The target is the vacuolar H+-transporting two-sector ATPase F subunit from Betaproteobacteria.

Target sequence: MTGPVYIGDEISAAGWRLTGVRVSTPGPGRETEAFASARGRASLVLVSAAVAARIDAAALSTAAGALTPLMLVLPDPQGEVETPGLAGRLRTQLGLEG

Starting minibinder: STEKLKELVEDLIRLAKNYVKARKIYGPSEAPDEVILELFEKIIKILKKEGEDDLEKILKKAQREFIEELLKSQ

Here is the predicted structure of the unmutated complex.
Amino acid sequence: MTGPVYIGDEISAAGWRLTGVRVSTPGPGRETEAFASARGRASLVLVSAAVAARIDAAALSTAAGALTPLMLVLPDPQGEVETPGLAGRLRTQLGLEG
Amino acid sequence: STEKLKELVEDLIRLAKNYVKARKIYGPSEAPDEVILELFEKIIKILKKEGEDDLEKILKKAQREFIEELLKSQ
Repeated sequence: MTGPVYIGDEISAAGWRLTGVRVSTPGPGRETEAFASARGRASLVLVSAAVAARIDAAALSTAAGALTPLMLVLPDPQGEVETPGLAGRLRTQLGLEG
Repeated sequence: STEKLKELVEDLIRLAKNYVKARKIYGPSEAPDEVILELFEKIIKILKKEGEDDLEKILKKAQREFIEELLKSQ
């Protein structure tokens, strides 16, 4: 049951839920509370950019500096990936494996 | 702190493996590929900085396996 928590919109949450990630979709004004709760119960917290913009800046700054729980702010979930393609990036990673 | 970092490594590995399974069933969606790749890179850098050599080797192996699985489903 332990595992990452995703905080964001319900559409993106559905995708994360399929991977076993616990999800939180706070309503307006509940973002900082949901964030604090997630940090208390997970070692890894994924936060959408939209939700992060509404979280208390001091709380985000504290989380960003902490090793654990680790926070990652995610880009807009519906942005198209414009990099050279995922396959190309993955092959580069394998080539650097050594 | 080593125990907390171990939990983080275990959580990422489990997430990556669960995503590979879900990806085979439902196809790639919602770009968790890119997020999980970023998590591997960030956590490996943390482990290196903290001198956690054993955890670093474990996570690098999991990262390679994750990448190989993604390439197989292209």

All structures and changes in binding described here come from computation, and none has been checked by measurement.

## Mutant 1: A31Y + V35I

The A31Y + V35I variant is predicted to bind more avidly than the starting design. Ala31, in binder helix 2, has no lasting contact, whereas tyrosine reaches the target's Pro75 and Pro77 and hydrogen-bonds to the Pro75 backbone. Ile35 keeps valine's contacts with target Trp16 and Leu74, trading Leu46 for Pro75. Aromatic rings sit well against prolines, though either edit could be responsible. Both carry forward.

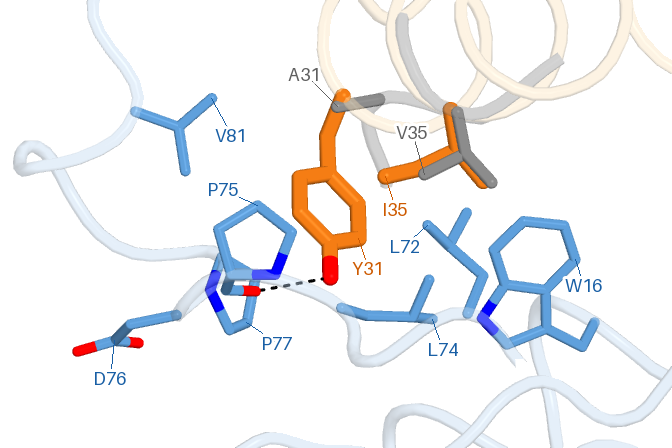
A31Y + V35I near target Trp16, Leu74, Pro75 and Pro77, with old side chains gray, new ones orange and target residues blue. Only one of the repeated predictions is pictured each time, with dashes for its possible hydrogen bonds; the text follows the consensus of the predictions, so the two can differ.

## Mutant 2: A22V

With A22V, the binder's predicted hold is stronger. Ala22, in helix 1, only grazes the target's Leu18 and Thr19, while valine rests against both. Its extra methyl groups probably fill a small hydrophobic gap. Val22 joins the running best.

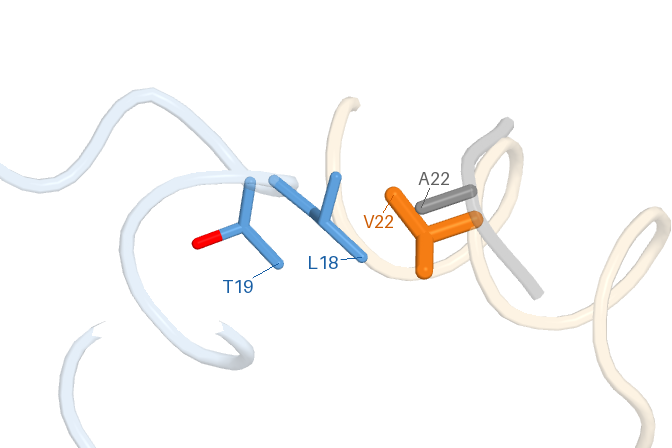
A22V beside target Leu18 and Thr19.

## Mutant 3: E34R + I35L + L70Y

Introduced into the binder, E34R + I35L + L70Y compromises the computed affinity. The charge reversal at 34 swaps a salt bridge with target Arg89 for one with Glu80, plus a hydrogen bond to Thr83. Leu35 adds target Pro75, and Tyr70, in helix 3, extends from target Leu90 to Leu86 and Ala87. Binder Glu7 and Glu38 lose contacts, but no single edit can be blamed.

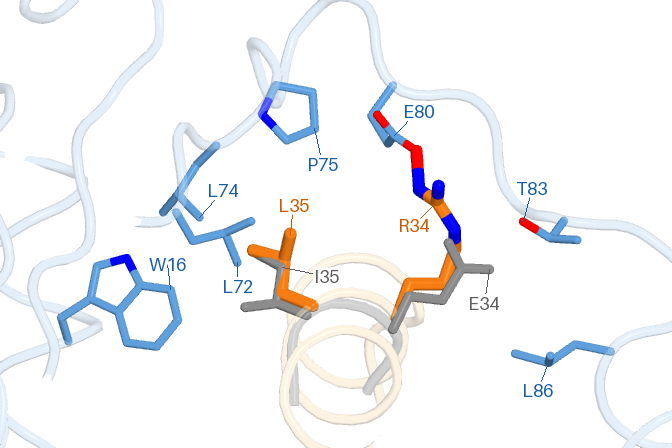
E34R + I35L near target Trp16, Leu74, Pro75, Glu80 and Thr83.

## Mutant 4: L15Q + L39K + E68D

The L15Q + L39K + E68D variant is expected to bind far less avidly than the running best, and it cannot be placed reliably on the target. Binder Leu15 and Glu68 make only glancing contacts, but Leu39 nestles among the target's strand residues Leu44, Leu46 and Leu72. Burying a charge there is a plausible cause, though it is not tested alone.

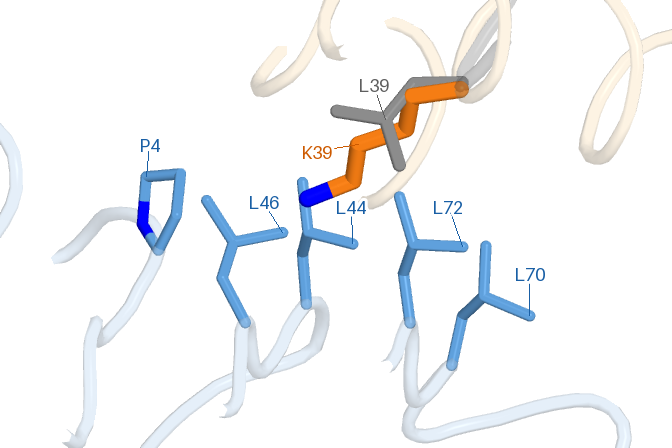
L39K laid onto the earlier pose, near target Leu44, Leu46 and Leu72.

## Mutant 5: E7H + L8T + E30Y

In the E7H + L8T + E30Y variant, the modelled hold is weaker. His7 largely gives up glutamate's contact with target Ser43. Leu8 spans target Ser43, Leu44 and Leu70, while the smaller, polar threonine keeps only Leu44. Tyr30 removes a like-charge pairing with target Glu82 but loses Leu86. The thinner packing may outweigh any electrostatic relief.

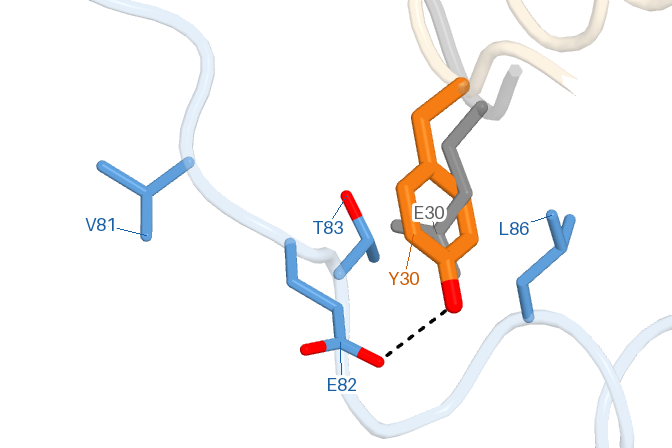
E30Y near target Glu82 and Leu86.

## Mutant 6: E50Q + R64K + L71I

E50Q + R64K + L71I leaves the predicted affinity about where it was. Gln50 meets target Leu67 as glutamate does. In helix 3, Lys64 lets go of target Leu94, and Ile71 of Ala87, Leu90 and Arg91, suggesting that those contacts contribute little. The running best stays.

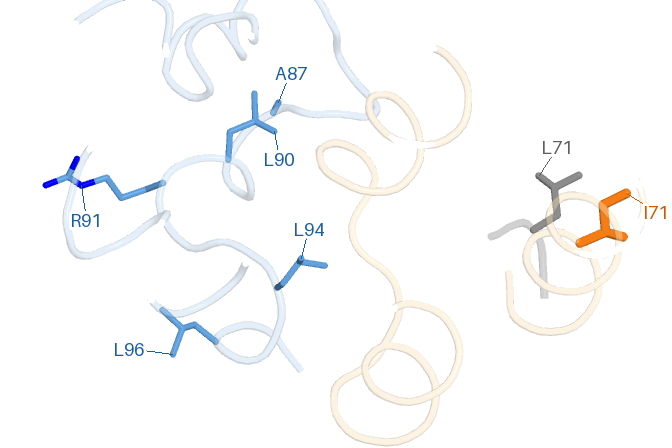
L71I near target Ala87, Leu90 and Arg91.

## Mutant 7: I35L + E41Q

The I35L + E41Q variant is predicted to bind far less avidly than the running best. Leu35 retains target Trp16 and Leu74 and adds Leu72, while Gln41 loses only a faint touch on target Gln93. The binder repositions, and its Glu7 and Ile67 lose contacts. Since mutant 3 also carries Leu35, isoleucine's branching may fit better, but the contacts don't explain so large a drop.

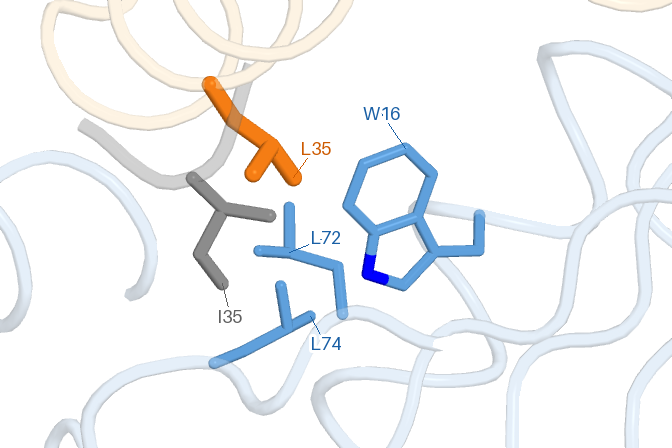
I35L beside target Trp16, Leu72 and Leu74.

## Mutant 8: L71N

With L71N, the binder's expected hold is essentially unchanged. Asparagine abandons leucine's contacts with target Ala87, Leu90 and Arg91, and the binder settles differently. This single edit suggests that position 71 needs no hydrophobic side chain. It is not kept.

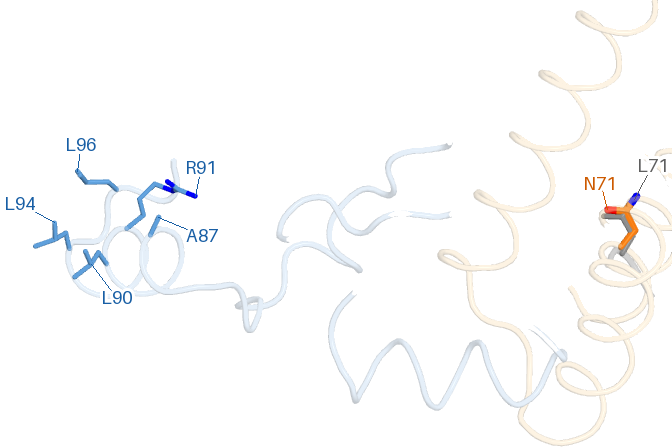
L71N near target Ala87, Leu90 and Arg91.

## Mutant 9: E34D

Introduced alone, E34D roughly conserves the computed affinity. The shorter aspartate keeps the charge but loses the salt bridge to target Arg89. That bridge appears dispensable, perhaps because water competes well for surface charges. The running best stands.

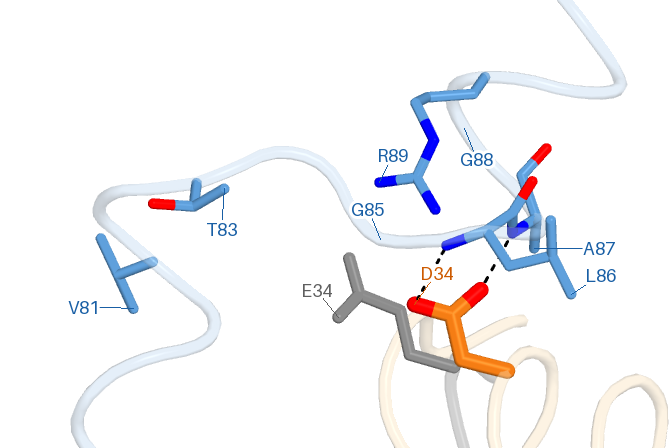
E34D near target Thr83, Leu86 and Arg89.

## Mutant 10: L8Y + I35M + R64I

The L8Y + I35M + R64I variant is expected to bind far less avidly than the running best, with no dependable bound structure. The edits replace Leu8 against target Ser43, Leu44 and Leu70, Ile35 against Trp16 and Leu74, and Arg64 against Leu94. Tyrosine may be too bulky, or methionine the wrong shape, but their effects cannot be separated.

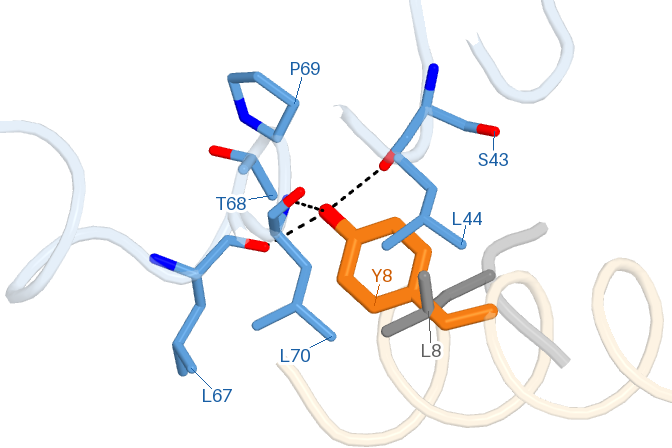
L8Y near target Ser43, Leu44 and Leu70.

## Mutant 11: E50V + L71F

In the E50V + L71F variant, the predicted hold is much the same. Val50 only brushes target Leu67, and Phe71 keeps none of leucine's contacts as the binder shifts. An aromatic ring at 71 seems to offer no more than asparagine does. Neither edit is kept.

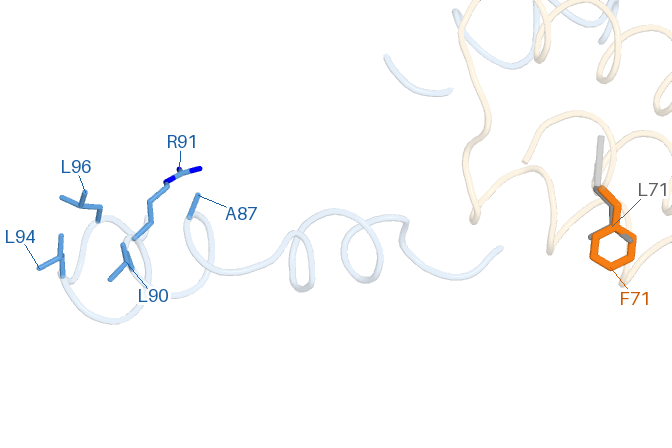
L71F near target Ala87, Leu90 and Arg91.

## Mutant 12: L39M + E50D

L39M + E50D severely compromises the modelled affinity. Met39 still meets target Leu46 and Leu72 but loses Leu44, and Asp50 scarcely reaches target Leu67. Position 50 tolerates glutamine and valine, so I suspect the loss of leucine's branched shape at 39. However, aspartate's poor helix propensity could also contribute.

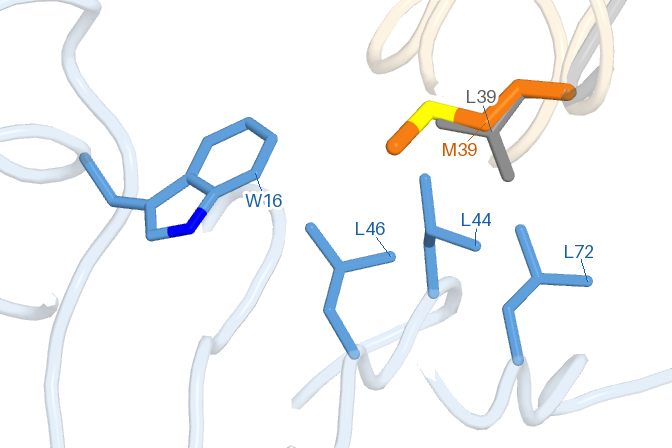
L39M near target Leu44, Leu46 and Leu72, with the old binder laid onto the new pose.

## Mutant 13: P32M + E34D + L71I

The P32M + E34D + L71I variant is predicted to bind more avidly than the running best. Pro32 has no consistent contact, whereas methionine lies against target Trp16, which binder Leu15 now engages too. Asp34 and Ile71 shed their predecessors' contacts, as in mutants 9 and 6. Better coverage of the tryptophan ring is a reasonable explanation, although P32M is never tested alone. All three edits carry forward.

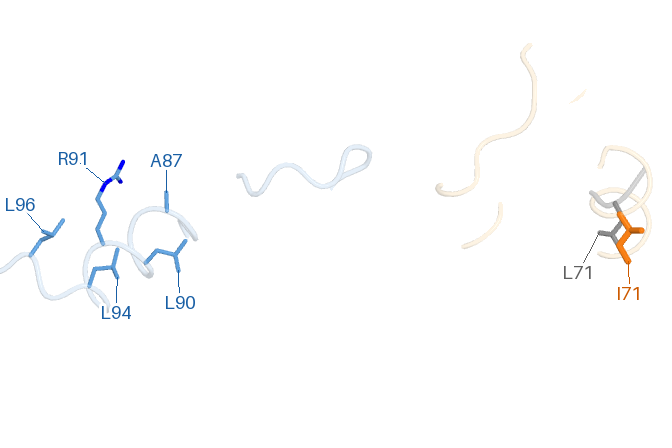
L71I near target Ala87, Leu90 and Arg91.

## Mutant 14: E7D + Y31L + E50Y

With E7D + Y31L + E50Y, the computed hold is weaker. Asp7 loses glutamate's hydrogen bond to target Ser43, although binder Asp11 picks one up. Leu31 keeps target Pro75 but loses Pro77 and the backbone hydrogen bond, while Tyr50 stays against target Leu67. Reduced coverage of the proline loop may contribute.

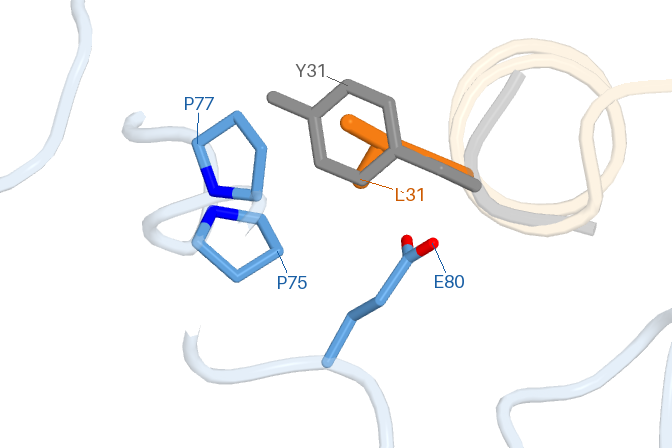
Y31L near target Pro75 and Pro77, with the old binder laid onto the new pose.

## Mutant 15: V22L + I46W

V22L + I46W lowers the expected affinity. Leu22 still meets target Leu18 and Thr19, and Trp46 still meets Leu67. However, the binder's Tyr19, Tyr26 and Glu50 lose their contacts with those same residues, so the larger side chains may be crowding out their neighbors.

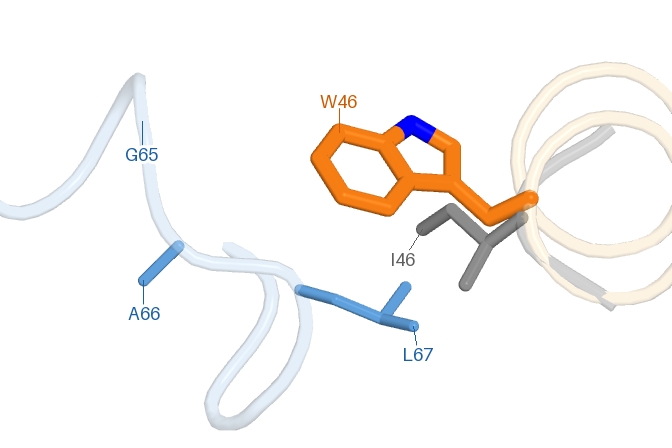
I46W near target Ala66 and Leu67, with the old binder laid onto the new pose.

## Mutant 16: Y31F + M32H + E50Q

The Y31F + M32H + E50Q variant is expected to bind about as well as the running best. Phe31 covers target Pro75 and Pro77 without the hydrogen bond, suggesting that the ring matters more than the hydroxyl. His32 maintains contact with target Trp16, and Gln50 with Leu67. These edits are not kept.

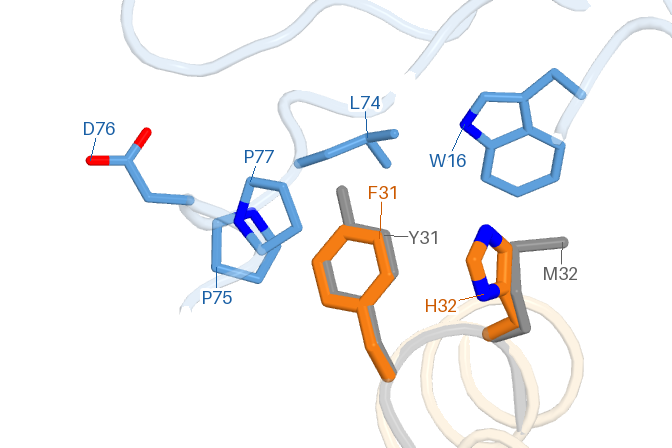
Y31F + M32H near target Trp16, Pro75 and Pro77, with the old binder laid onto the new pose.

## What the target wants

The overall best is mutant 13, carrying A22V + A31Y + P32M + E34D + V35I + L71I. Its interface is confidently modelled, and it is predicted to bind far more strongly than the starting design.

Final sequence: STEKLKELVEDLIRLAKNYVKVRKIYGPSEYMDDIILELFEKIIKILKKEGEDDLEKILKKAQREFIEELIKSQ

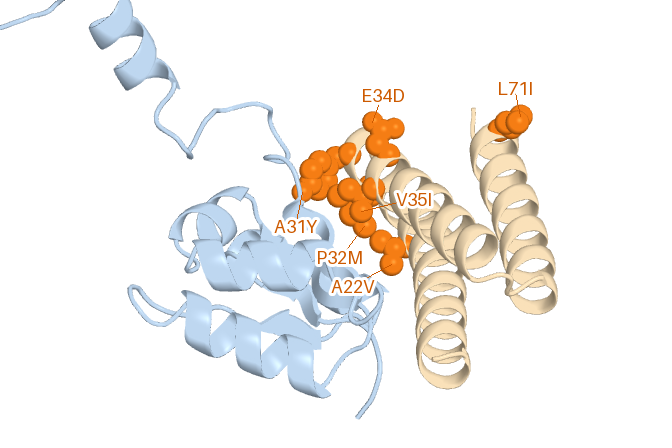
The final complex, with the target pale blue, the binder pale orange and side chains that differ from the start as orange spheres.

The predictions favor a closely fitted, mostly hydrophobic face on binder helices 1 and 2. Binder Leu8 and Leu39 cover the target's strand leucines, and Ile35 meets target Trp16 and Leu74. Every variant replacing one of these three fares worse, though always alongside other edits.

Around that core, the predictions favor valine at binder position 22 against target Leu18 and Thr19, an aromatic ring at 31 against Pro75 and Pro77, and methionine or histidine at 32 against Trp16. Binder positions 34, 50 and 71 appear more forgiving, and helix 3 makes no steady contribution to the final interface. The changes to avoid appear to be charged or polar residues in the core, reshaping its branched side chains, and extra bulk at 22 and 46 together.